# Varying a minibinder against a Paenibacillus phosphoesterase

The target is the putative phosphoesterase ICC18_03695 from Paenibacillus.

Target sequence: MNCGIAIFPSKQVQDAANSYRKRYDPHYNFIQPHLTIREKEEWDEMRLGSAVDRLEVVTRGIAPFEIEFNRFSSFYPVNNVIYLALSDTTNMENLHNAICKDELAETGKTYSYNPHLTIGQQIGDDELHDVLSSLKKNPVDFRSRVDRVHLLYQTENGAWTVYQTFLLRG

Starting binder sequence: SDPAAEAEQRRLIEIIRLFVANAAKFTPAQFAAGLAYIRRGMLRIIDAYVETEQDKAAARKYLDDELIRMDEEYEKLN

This is the structural model for those sequences.
């Protein structure tokens, strides 16, 4: 089954993100607003159990923290994605690095981690420029507490569901 | 926006598509030169279109990750 690890921001941030995602994100109905910690990977039940054990250990040592979204941004021209960007990525990077080692190491080549909250994707170049220009007229100042991580799995219809939630207890 | 940068971006995307479609035909040296060409073009577009240094840094990291993925796919052909 496809499994991934993410955080869900506060209700206020989710509602704000969904006001954009409804229009600009084809994945709107498959997953709620989130910041990915570990990209999806196909796991068997043994690997899933090992991941649960790892997450229980790691999250005991990580204190809850706050994140702030302060702007709209994009990975244009590399990828026509529009996202809500963090003013400071450090805490999300630390969370990613703590989780994604040992049993949960991303084997093979190590990719950079770019924490972000996608609000639009699969957008053509001309539309992306128009949408970004319009969105940037609006101030972005959202805060969210991060006090838990979610292990997710993808169901047969493509929707993502919480397998288990882990509280940050450090 | 800069019309010349937009034209260069469209041209670069087409070159990338052709490069990927023909990856098996390149020697390792030719493939590495192609990636370097793509990187230079994408960096110019990032510098022209992306407003803040923080966002430029994020886009550059994303670019280098995509180039690593392309190199990994090429290695599978050998």
């Amino acid at each position: 089954m496809n499994c991934g690890i993410a955080i869900f921001p506060s209700k206020q941030v989710q509602d704000a993100a969904n006001s954009y995602r409804k229009r600009y994100d084809p994945h709107y109905n498959f997953i709620q607003p989130h910041l990915t910690i570990r990209e999806k990977e196909e796991w068997d039940e043994m690997r899933l159990g090992s991941a649960v054990d790892r997450l229980e250990v790691v999250t005991r040592g990580i204190a809850p923290f706050e994140i702030e979204f302060n702007r709209f941004s994009s990975f244009y021209p590399v990828n026509n994605v529009i996202y809500l960007a963090l003013s400071d990525t450090t805490n999300m990077e630390n969370l990613h690095n703590a989780i994604c080692k040992d049993e949960l190491a991303e084997t093979g080549k190590t990719y950079s981690y770019n924490p972000h909250l996608t609000i639009g994707q699969q957008i053509g170049d001309d539309e992306l420029h128009d949408v970004l220009s319009s969105l940037k007229k609006n101030p972005v100042d959202f805060r969210s507490r991060v006090d838990r991580v979610h292990l997710l799995y993808q169901t047969e219809n493509g929707a993502w569901t919480v397998y288990q939630t882990f509280l940050l207890r450090g | 926006s800069d019309p010349a940068a937009e034209a260069e971006q469209r041209r670069l995307i087409e070159i990338i598509r052709l490069f990927v479609a023909n990856a098996a035909k390149f020697t390792p040296a030719q493939f590495a030169a192609g990636l370097a060409y793509i990187r230079r073009g994408m960096l110019r577009i990032i510098d022209a279109y992306v407003e803040t240094e923080q966002d430029k840094a994020a886009a550059r990291k994303y670019l280098d990750d995509e180039l690593i993925r392309m190199d990994e796919e090429y290695e599978k052909l050998n």

All structures and binding effects described here are computed predictions that only experiments could confirm.

1. What happens with K61→H, in the binder's third helix? It scores about level with the start, which remains the working design. Histidine rests against target S112, as lysine does. Binder D65 loses its hydrogen bonds to S112 and binder Q54 its bond to the backbone of target S87, while the backbone of binder A58 gains one to target N114. These shifts may roughly cancel.

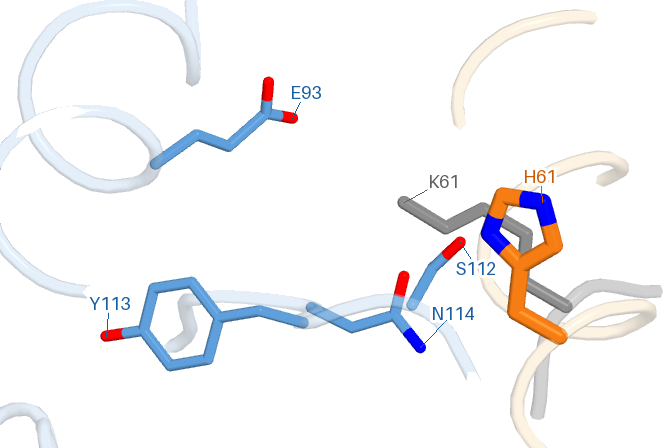
K61→H, with the old side chain in gray, the new one in orange, and target E93, S112, Y113 and N114 in blue. Each close-up shows one of several predicted models, with close polar atoms joined by dashes; a bond that most other predictions lack is treated as absent in the text.

2. How does Y62→F, which removes a hydroxyl from helix 3, fare? The variant is predicted to bind more weakly and is set aside. Tyrosine lies against target F75, V78 and N79 and hydrogen-bonds to N79. Phenylalanine's side chain cannot form such a bond, a plausible cause, though the variant yields no reliable bound structure to check.

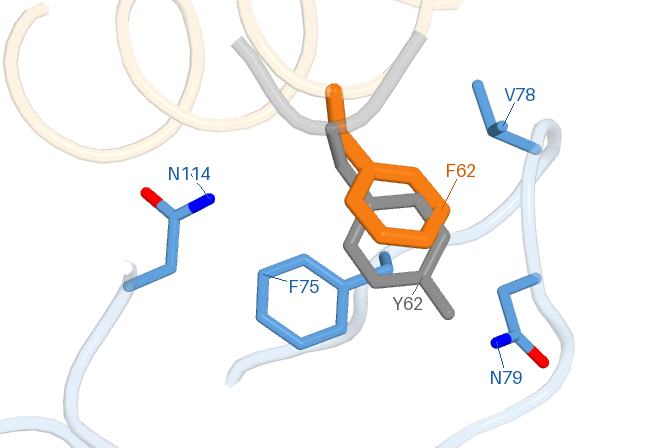
Y62→F beside target F75, V78, N79 and N114.

3. Does E51→Q, in the loop between helices 2 and 3, make a difference? It scores below the working design, so glutamate stays. E51 forms a salt bridge with target K136, and glutamine offers a similar shape without the charge. That suggests the charge matters, although this variant's placement on the target is too uncertain to show new contacts.

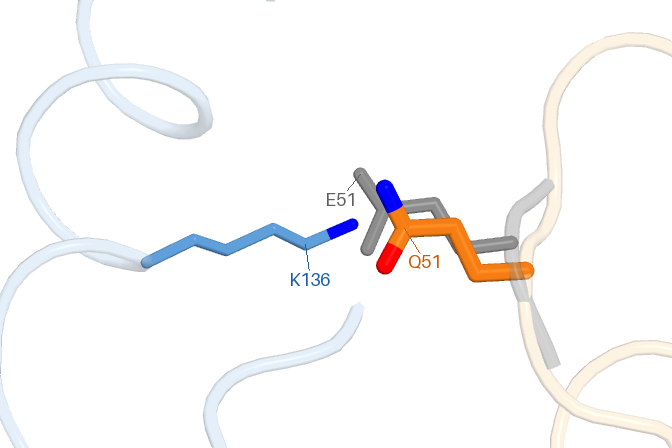
E51→Q with target K136.

4. What comes of E72→W, which puts a large aromatic group on helix 3? Predicted binding hardly changes, and the mutation is not kept. Glutamate touches target K109 and hydrogen-bonds to Y111, whereas tryptophan leans on target G108. Binder K61 also gains a salt bridge to target E93, so one set of contacts seems to substitute for another.

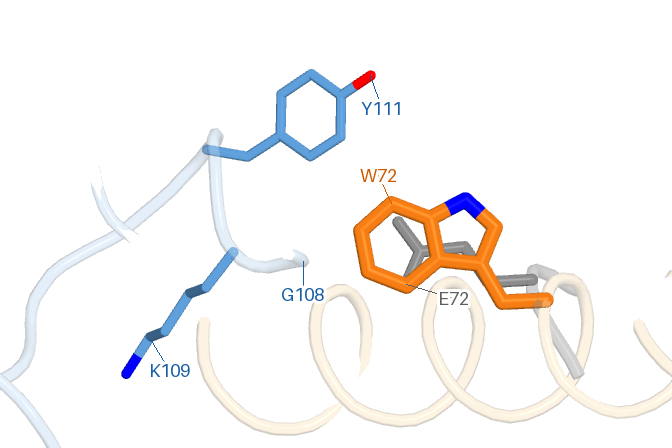
E72→W near target G108, K109 and Y111.

5. What does D65→N, exchanging an acid for an amide in helix 3, do? The variant is predicted to bind far more tightly and becomes the working design. Asparagine keeps the packing against target Y111 and the hydrogen bond to the S112 backbone, but not the bond to that serine's side chain. Elsewhere, binder M42 reaches target V78, the backbone of binder A58 bonds to target N114, and binder K61 pairs with target E93. A neutral group is generally easier to draw out of water than a charged one, which may let the helix settle better against this loop.

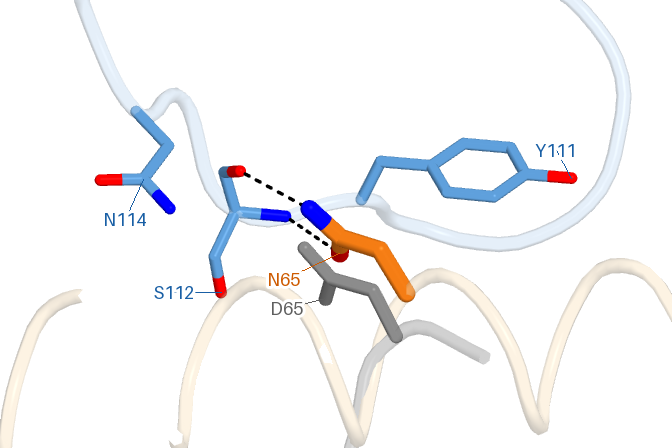
D65→N alongside target Y111, S112 and N114.

6. How does the binder respond to D55→S, early in helix 3? It scores far below the working design, and aspartate is retained. D55 presses against target R71, forms a salt bridge with it and hydrogen-bonds to target S73. Serine hydrogen-bonds to both but supplies no charge, the likely reason for the drop. Binder I46 also loses contact with target P77, and binder Q54 its bond to the backbone of target L86.

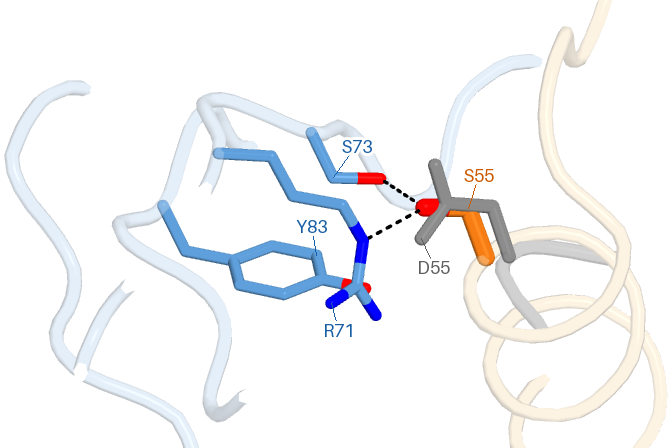
D55→S with target R71, S73 and Y83.

7. What if M42→Y in helix 2 comes together with R69→L in helix 3? The pair scores about the same as the working design, and neither is carried forward. Tyrosine covers target P77 and V78, as methionine does, while leucine gives up arginine's contact with target Y111 and finds no lasting partner. Both mutations could be neutral, or their effects could offset each other.

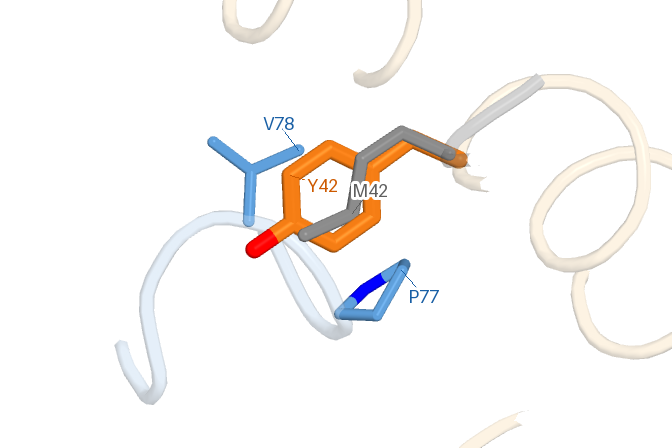
M42→Y next to target P77 and V78.

8. Where do L63→F and E66→Y, both adding rings to helix 3, leave the design? It is predicted to bind more weakly, so both are dropped. The original residues each touch target V78. Phenylalanine still does, but tyrosine makes no consistent contact. Binder N65 gains packing against target S112, while binder D55 loses its packing against target R71. The rings may fit poorly around V78, though neither can be blamed alone.

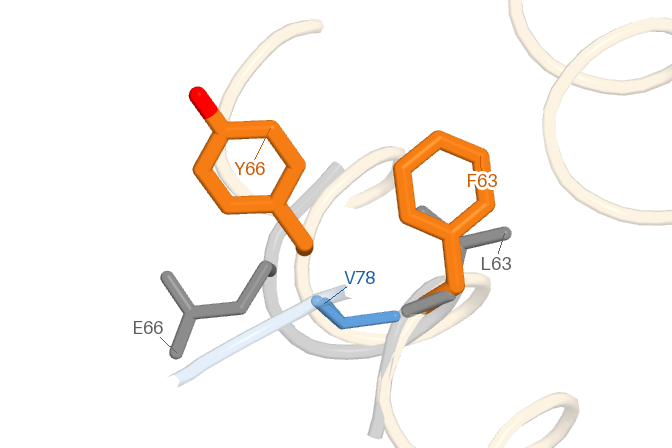
L63→F and E66→Y with target V78.

9. What is the effect of A58→I, which enlarges a small residue in helix 3? The result is roughly a tie, and alanine stays. Isoleucine meets target F75, in place of alanine's backbone hydrogen bond to target N114, and binder N65 gains packing against target S112. However, binder M42, Q54 and K61 lose their links to target V78, L86 and E93, respectively. The added hydrophobic contact appears to be paid for elsewhere.

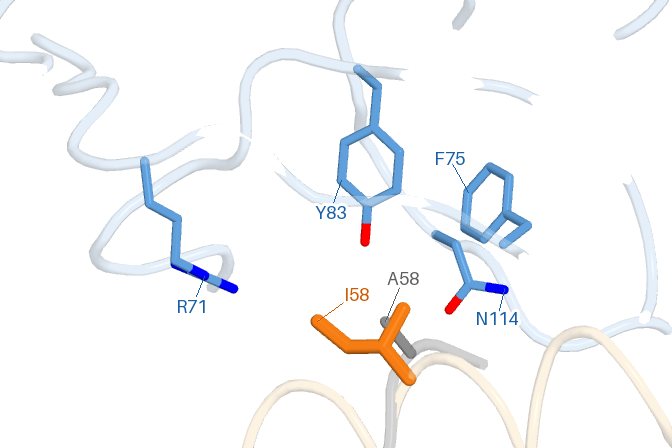
A58→I among target R71, F75, Y83 and N114.

10. How do M42→F in helix 2 and A59→T in helix 3 fare together? They score above the working design, and both join it. Phenylalanine takes over methionine's contacts with target P77 and V78. Alanine only grazes target F75 and V78, whereas threonine sits against F75. Binder E66, meanwhile, loses touch with V78. Fuller coverage of this hydrophobic loop could explain the gain, but the trial does not separate the two mutations.

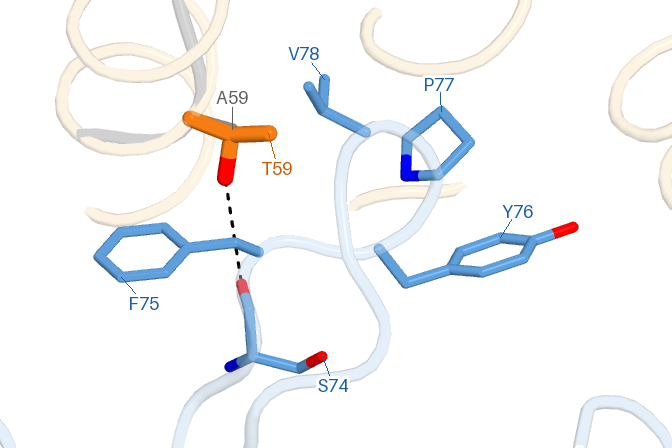
A59→T beside target S74, F75, Y76, P77 and V78.

11. What follows from K61→T, a shorter, uncharged side chain in helix 3? Predicted binding is essentially unchanged, so lysine remains. Threonine preserves the packing against target S112 and N114 but lacks the salt bridge to E93 and the hydrogen bond to the Y113 backbone. Binder Q9 gains a bond to target N80, while binder Q54 and D55 shed some contact. Unlike the pairing with target R71, the one with E93 seems dispensable.

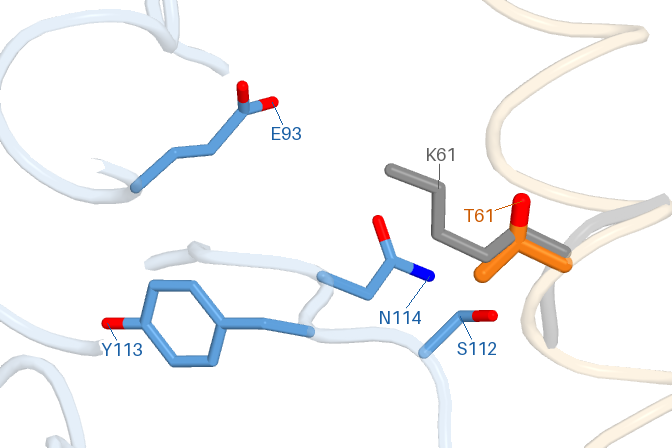
K61→T with target E93, S112, Y113 and N114.

12. Does I13→M, in helix 1, change anything? The variant is predicted to bind more tightly and becomes the working design. Isoleucine has no persistent contact with the target, and the longer, more flexible methionine only brushes target V78. Binder E6 also replaces binder S1 against target H129. These small differences do not clearly explain the gain.

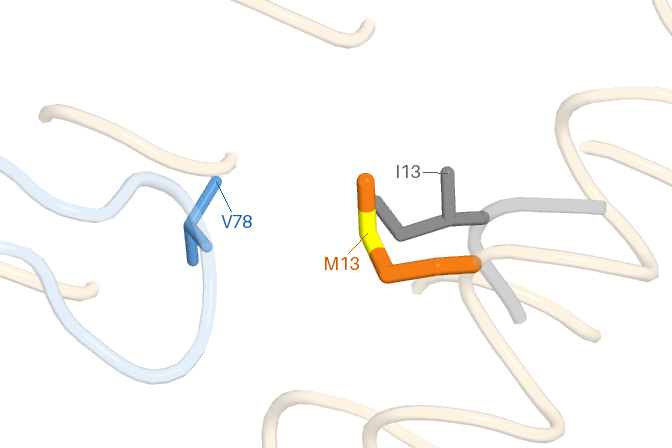
I13→M near target V78.

13. What happens when I45→Y in helix 2 accompanies Y62→W in helix 3? The pair scores far below the working design and is discarded. Y45 adds target Y76 to the existing contact with P77. W62 still meets target F75, V78 and N79 and reaches H116, but the hydrogen bond to N79 is gone. Binder E66 regains target V78, while binder I46, Q54 and E72 lose links to target P77, L86 and K109, respectively. The missing N79 bond would fit trial 2, though extra bulk at either position may also be responsible.

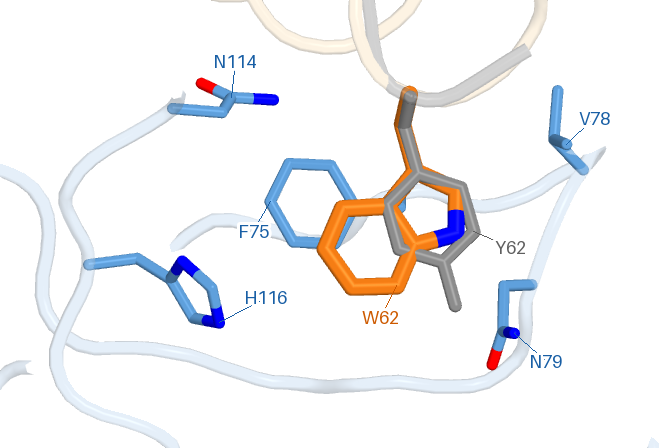
Y62→W among target F75, V78, N79, N114 and H116.

14. How about D55→Y with D71→E, both in helix 3? This variant is predicted to bind more weakly, and neither mutation is kept. Tyrosine lies against target S74, giving up the salt bridge to R71 and the hydrogen bond to S73. E71 touches target K109 without aspartate's salt bridge. Helix 1 gains some contacts, but binder Q54 loses its hydrogen bonds to target R71, L86 and S87. Together with trial 6, this suggests a need for aspartate at 55, although D71→E may contribute.

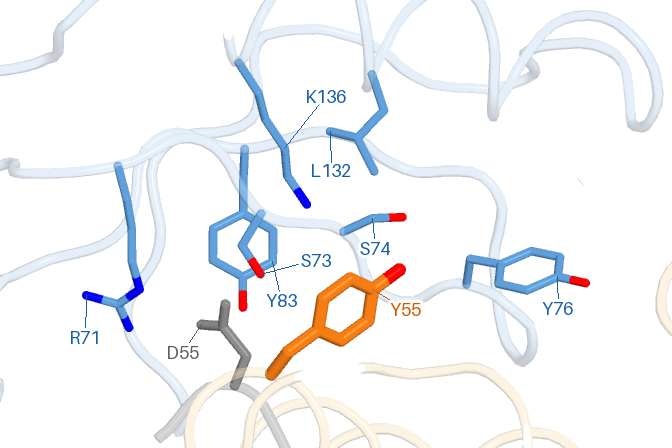
D55→Y with target residues including R71, S73, S74 and Y83.

15. What does R69→V do in helix 3? It scores on a par with the working design, which keeps arginine. Valine packs against target Y111 just as arginine does, suggesting that a positive charge is not required here.

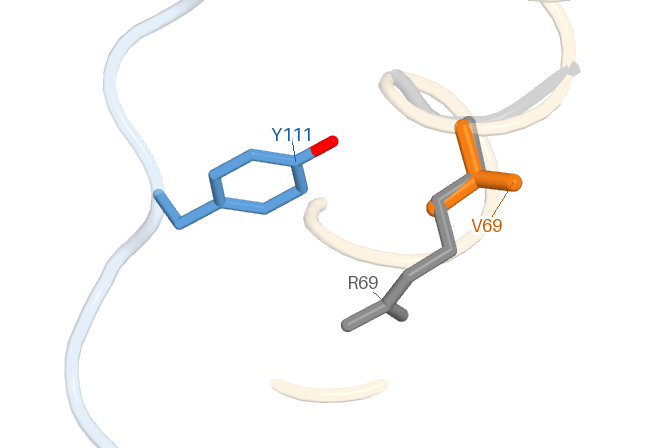
R69→V beside target Y111.

The best design overall comes from trial 12 and carries I13→M, M42→F, A59→T and D65→N. It is predicted to bind far more tightly than the start, and its interface is modelled with confidence.

Final binder sequence: SDPAAEAEQRRLMEIIRLFVANAAKFTPAQFAAGLAYIRRGFLRIIDAYVETEQDKAATRKYLDNELIRMDEEYEKLN

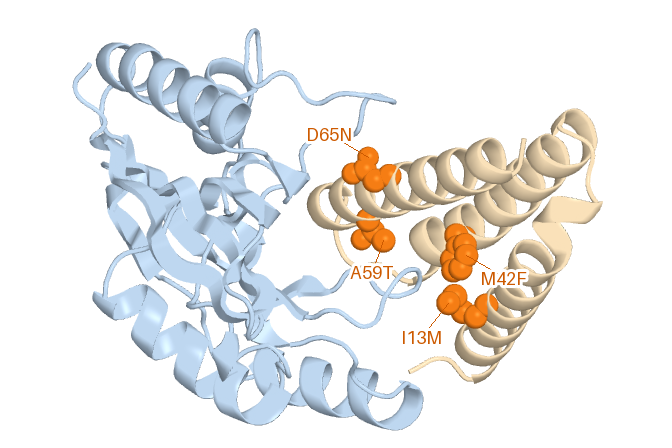
The final complex, with the target in pale blue, the binder in pale orange and the side chains that differ from the start as orange spheres.

The predictions favor a binder that covers the target's hydrophobic loop from F75 to V78 and surrounds it with well-matched polar groups. Binder position 65 does much better with neutral asparagine than with aspartate against target Y111 and S112. Acids are favored at 55 and 51, opposite target R71 and K136, and tyrosine at 62, where it both packs and hydrogen-bonds to target N79. Along the hydrophobic loop, binder F42 and T59 are favored as a pair, and methionine is preferred to isoleucine at 13, for unclear reasons.

Binder positions 58, 61, 69 and 72 tolerate the replacements tried but gain nothing from them. The predictions argue against removing the charge at 51 or 55, replacing Y62 with another aromatic residue, or adding rings at 63 and 66 together.